# Substitutions in a minibinder against a Nostoc TonB C-terminal domain-containing protein

The target was a TonB C-terminal domain-containing protein from an unclassified Nostoc.

Target sequence, possibly a single domain: MFDLTQHLEQLNFPSGFSGEIVFEFTLNKGRVGRVVLDEKASTLKDAVVVEKIKRSLLLWRVHPSTTGKVILTLHLHV

Starting minibinder: QYIRAKIIFEEFERRVGERYKKETGKNPSKEFVKKVRDAKNDAESPEEGKEALMKLAKSKEQKVYVRIFLEEAEAMQ

All structures and binding effects described here were predicted by computation, not measured in a laboratory.

## Round 1: F9I + P46N

F9I + P46N was predicted to weaken binding greatly relative to the starting design. Binder F9, in the first strand, had nestled among target M1, L27, T66, T67, G68 and V70, while binder P46, in helix 3, lay against target F2. The variant could not be placed reliably and was dropped. Isoleucine may have been too small for the ring's site, although losing the proline could also have mattered.

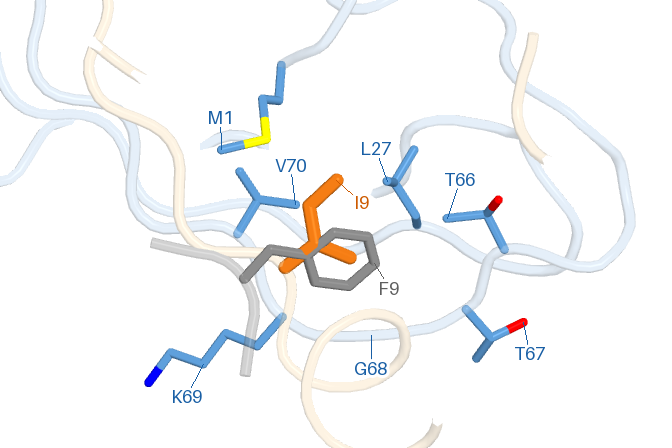
Binder F9I, with the old side chain in gray and the new in orange, among target residues in blue, including M1, L27 and V70. The close-ups each come from a single predicted structure, whose polar contacts are dashed; the text follows the consensus of the predictions, so the two can differ.

## Round 2: I3V + I7T

Predicted binding improved with I3V + I7T, which became the working design. Both substitutions lay in the first strand. The smaller V3 kept target L8 and E9 but gave up F13, L74 and L76, while T7 kept target M1 and added V70. Binder A5 also gained contact with target L4 and T5, including a backbone hydrogen bond to T5. The strand may have settled more closely, but neither substitution could be credited alone.

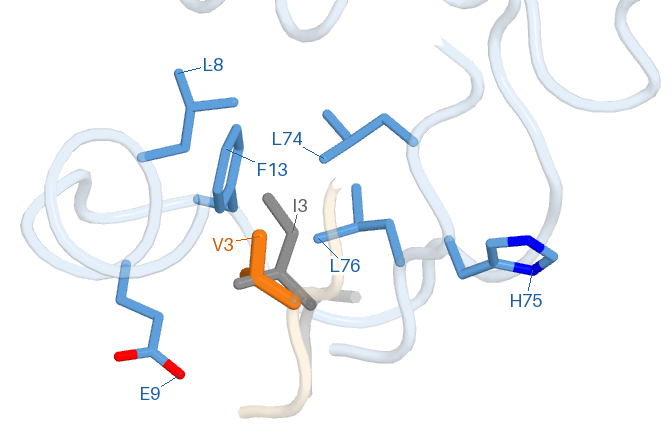
Binder I3V beside target L8, E9, F13, L74 and L76.

## Round 3: V3L + K6A

With V3L + K6A, the modelled interaction became much weaker, and the pair was discarded. Binder V3 had touched target L8 and E9; K6 had shared a backbone hydrogen bond with target T73 and rested against H75. No dependable binding arrangement emerged. Alanine can still pair through its backbone, so the lost lysine side chain or leucine's different shape seemed likelier causes.

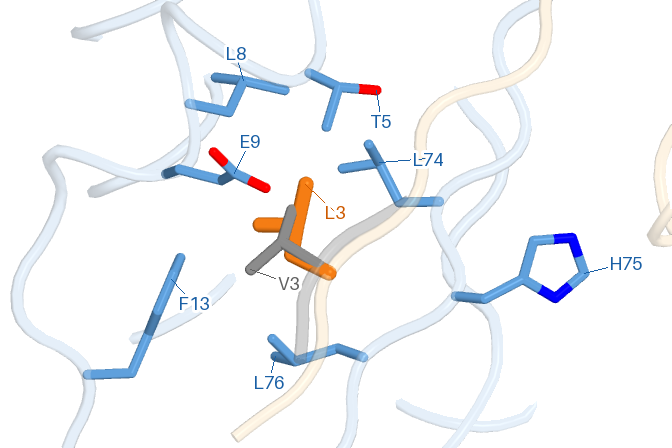
Binder V3L near target L8, E9 and F13.

## Round 4: T7R + G49M + F69Y

T7R + G49M + F69Y was far inferior to the working design by the score. Binder T7 had sat against target M1 and V70, while G49 in helix 3 grazed target F2 and F69 in helix 4 leaned on it. Every replacement added bulk near nonpolar target residues, making crowding plausible, but the rejected variant's placement was too uncertain to show it.

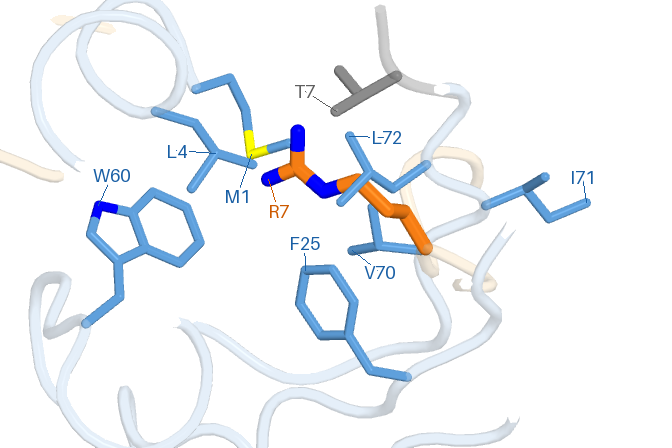
Binder T7R, overlaid on the earlier design's pose, near target M1, L4, V70 and L72.

## Round 5: Q1L + Y2W + K40R

The predicted effect of Q1L + Y2W + K40R was strongly negative, so the working design stood. Binder Q1 had hydrogen-bonded to the backbone of target E9 and L11 and touched F13. Y2 had paired with the backbone of target H77, and K40 had lain against target F2. No trustworthy complex was obtained. Leucine lacks glutamine's hydrogen-bonding amide, which offered one possible explanation.

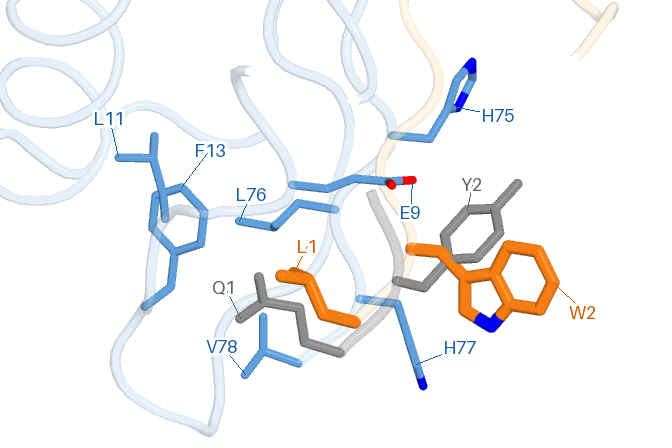
Binder Q1L and Y2W near target E9, L11, F13 and H77.

## Round 6: K40R + A73L

K40R + A73L left predicted binding essentially unchanged and was not adopted. Both binder positions, in helices 2 and 4, switched from target F2 to M1. Meanwhile binder T7 and M76 lost target M1, and binder P46 lost target Q6. The larger side chains appeared to redistribute contact without a net benefit.

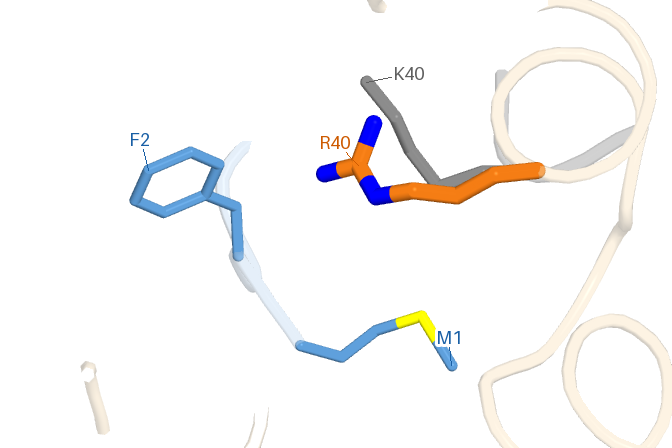
Binder K40R beside target M1 and F2.

## Round 7: S45D + G49L

Predicted binding was sharply reduced by S45D + G49L, and neither was kept. Binder loop position 45 exchanged a marginal contact with target Q6 for one with F2, and L49 now pressed against target F2. Binder E10 gained backbone pairing and a salt bridge with target K69, but T7, K40 and P46 lost target M1, F2 and Q6, respectively. Leucine in place of glycine may have pushed the helices out of position.

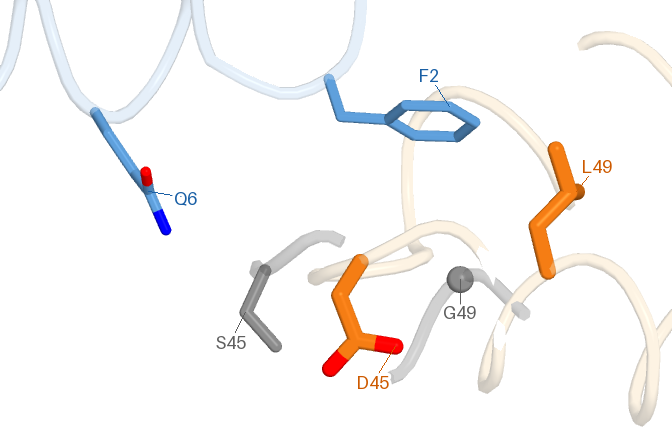
Binder G49L and S45D near target F2 and Q6.

## Round 8: K40R + M76F

K40R + M76F was predicted to weaken binding and was set aside. Binder R40 still met target F2. In helix 4, F76 preserved methionine's contacts with target M1 and T66 and its backbone hydrogen bond to H63, and also reached W60 and V62. Only the contact between binder P46 and target Q6 disappeared, so the contacts did not readily explain the decline.

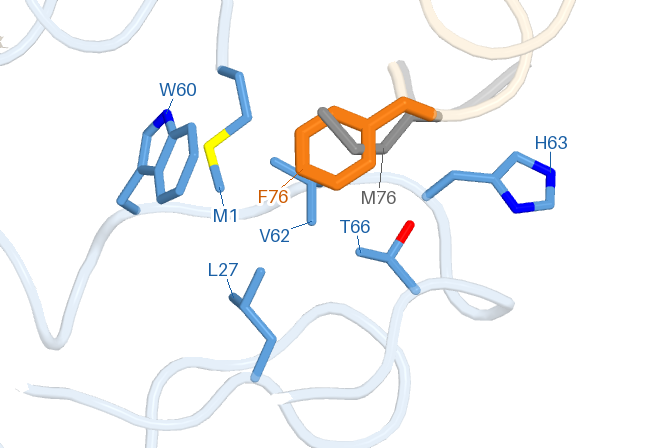
Binder M76F among target M1, W60, V62, H63 and T66.

## Round 9: Q1L + Y2A + V3N

The modelled interaction got far weaker with Q1L + Y2A + V3N, which was rejected. This end of the binder had hydrogen-bonded to target E9, L11 and H77 and covered L8 and F13; the variant found no well-defined position. Polar asparagine probably suited the surface around target L8 poorly, though removing the glutamine amide and tyrosine ring could have contributed.

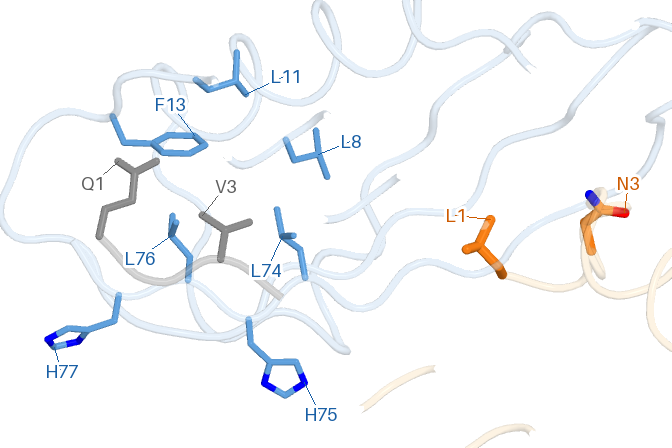
Binder V3N and Q1L, overlaid on the earlier design's pose, near target L8, L11 and F13.

## Round 10: R4D + L70W

R4D + L70W had a large negative predicted effect and was not carried forward. Binder R4 had paired with the backbone of target H75, and L70 in helix 4 had touched target F2. The new contacts could not be established. Aspartate is a poor strand former, and tryptophan may have been too bulky beside target F2; either could have disrupted the fit.

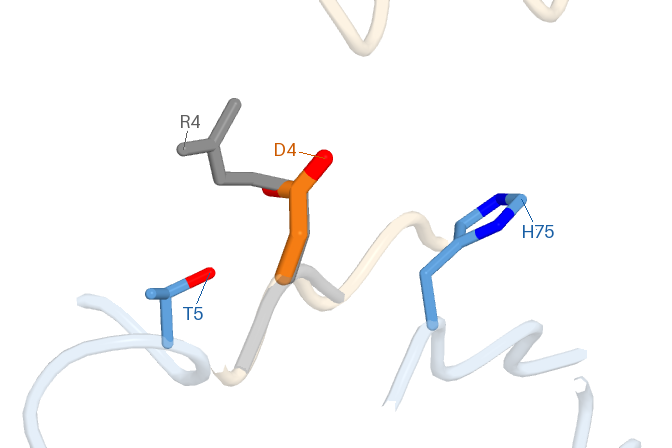
Binder R4D near target T5 and H75.

## Round 11: E11M + P46K + Q77V

E11M + P46K + Q77V was inferior by the score, leaving the working design in place. In helix 1, binder M11 only skimmed target T67 and G68, as glutamate had. K46 kept target F2 but lost Q6, and the terminal V77 lost a faint contact with target H63. These small losses, or a change in helix 3 without its proline, may have been responsible.

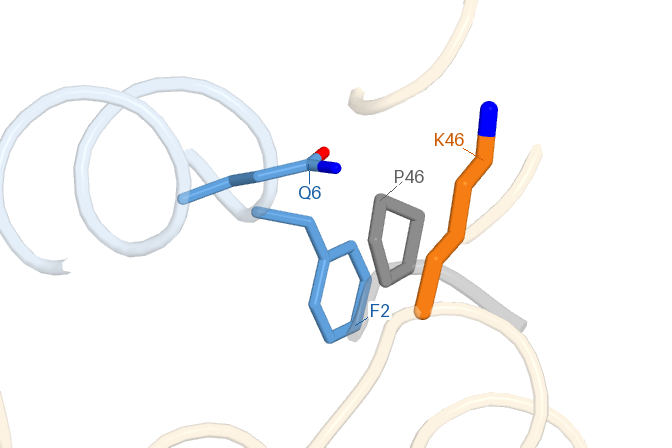
Binder P46K beside target F2 and Q6.

## Round 12: R4K + K55R

R4K + K55R was predicted to strengthen binding, and both substitutions entered the working design. Binder K4 made the same backbone hydrogen bond to target H75 as arginine had, and position 55 in helix 3 had no lasting target contact before or after. Both exchanges preserved positive charge, and the contacts did not explain the gain.

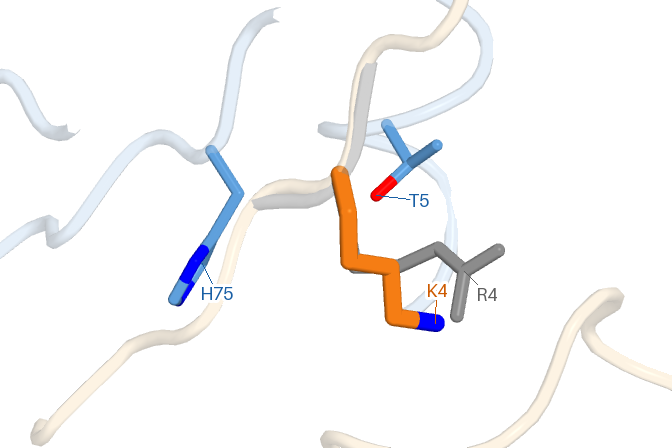
Binder R4K near target T5 and H75.

## Round 13: V3I + N27E

The predicted effect of V3I + N27E was about neutral, and the pair was not retained. In the working design, binder V3 now touched target L8, E9 and F13; isoleucine's extra carbon extended that reach to L76. Binder loop position 27 made no stable target contact with either side chain. The added hydrophobic contact brought no evident advantage in this combination.

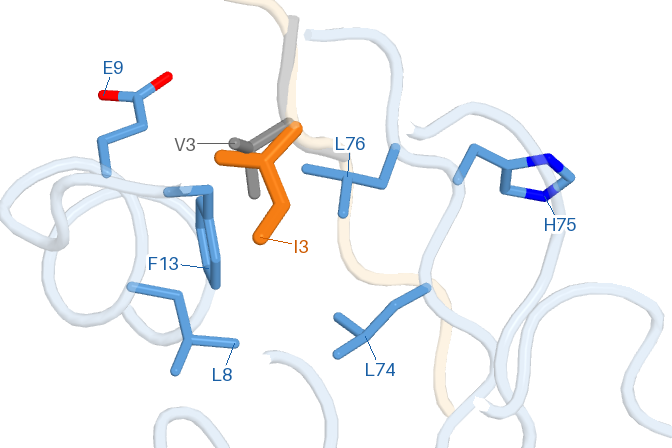
Binder V3I beside target L8, E9, F13 and L76.

## Round 14: K4S + K6M + I8S

K4S + K6M + I8S greatly reduced predicted binding and was discarded. These binder residues had formed backbone hydrogen bonds with target H75, T73 and I71, respectively, and K6 had also lain against target H75. The variant had no reliable docked arrangement. Serine favors strands less than isoleucine does, so the substitutions may have loosened the backbone shape needed for pairing.

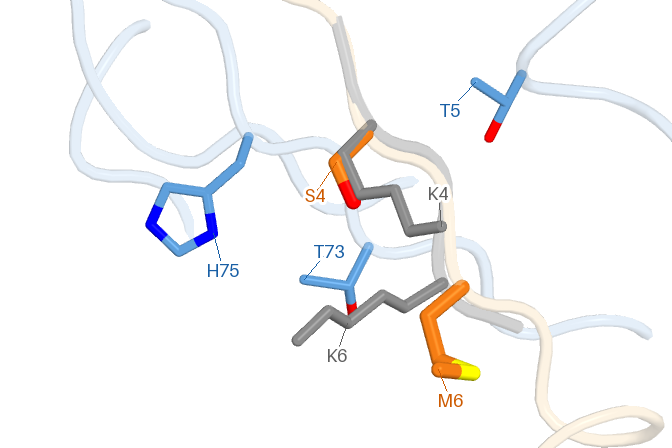
Binder K4S and K6M near target T5, T73 and H75.

## Round 15: Y2K + V3I + K40F

By the score, Y2K + V3I + K40F was far inferior, and the working design was kept. Binder Y2 had paired with target H77, V3 had met target L8, E9 and F13, and K40 had touched target M1 and F2. The new complex was too uncertain to interpret. Since V3I had been tolerated in round 13, suspicion fell on Y2K, K40F or both.

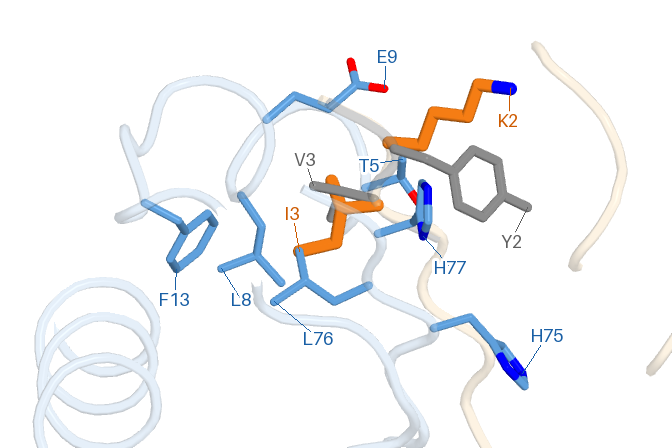
Binder V3I and Y2K near target L8, F13, L76 and H77.

## Round 16: V3I + Y20M + N27E

The modelled interaction got stronger with V3I + Y20M + N27E, which became the working design. Binder I3 kept target L8, E9 and F13 and added L74 and L76, while Q1 gained contact with target F13. Neither position 20 in helix 1 nor position 27 steadily touched the target, before or after. Only Y20M distinguished this variant from round 13, suggesting that it helped indirectly in this background, perhaps by adjusting the binder's fold.

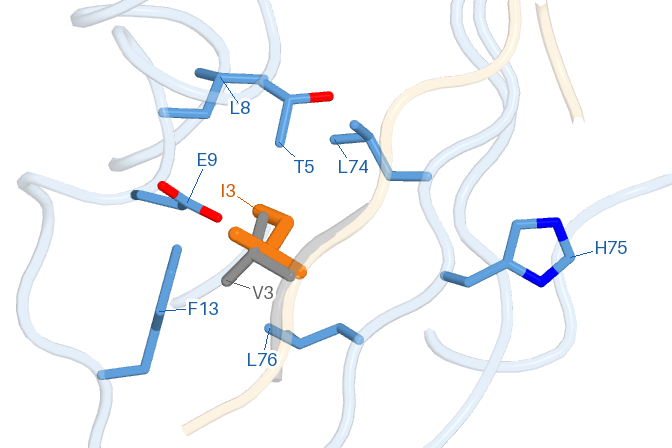
Binder V3I among target L8, E9, F13, L74 and L76.

## The final design: R4K + I7T + Y20M + N27E + K55R

The round 16 design was the best overall, far superior to the start by the score and with a confidently predicted interface. Position 3 had returned to its original isoleucine.

Final sequence: QYIKAKTIFEEFERRVGERMKKETGKEPSKEFVKKVRDAKNDAESPEEGKEALMRLAKSKEQKVYVRIFLEEAEAMQ

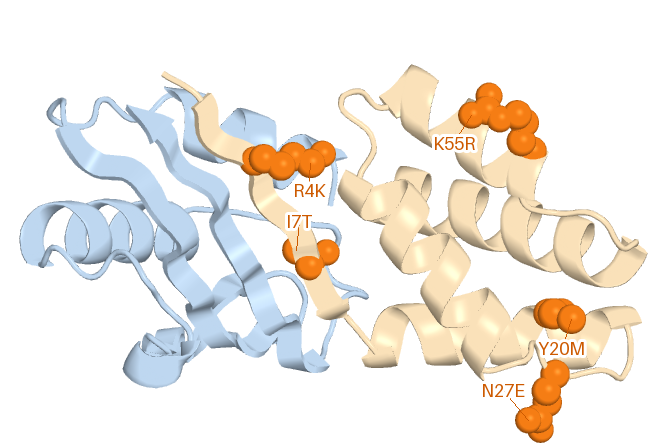
The whole final complex, with the target in pale blue, the binder in pale orange and side chains that differ from the start as orange spheres.

## What the predictions favored

The predictions favored a binder strand whose positions 2, 4, 6 and 8 paired with the backbone of target H77, H75, T73 and I71. Tyrosine, lysine, lysine and isoleucine served there. Around them, the preferred pattern was a hydrogen-bonding glutamine at 1, isoleucine or valine at 3 against target L8 and F13, a small alanine at 5, threonine at 7, and an aromatic phenylalanine at 9 against target M1, L27 and V70. From the helices, the long chain of binder K40 met target F2, while flexible, nonpolar M76 met target M1, V62 and T66 and paired with the H63 backbone.

Because substitutions came in groups, the cautions remained inferences. The predictions disfavored combinations that put aspartate or serine at the pairing positions, placed leucine or asparagine at 3, or replaced binder Q1, Y2, K6, F9 or P46. They also argued against extra bulk facing target M1 and F2: combinations enlarging binder position 7, 49, 69, 70 or 76 reduced predicted binding, and enlarging 40 and 73 together gained nothing.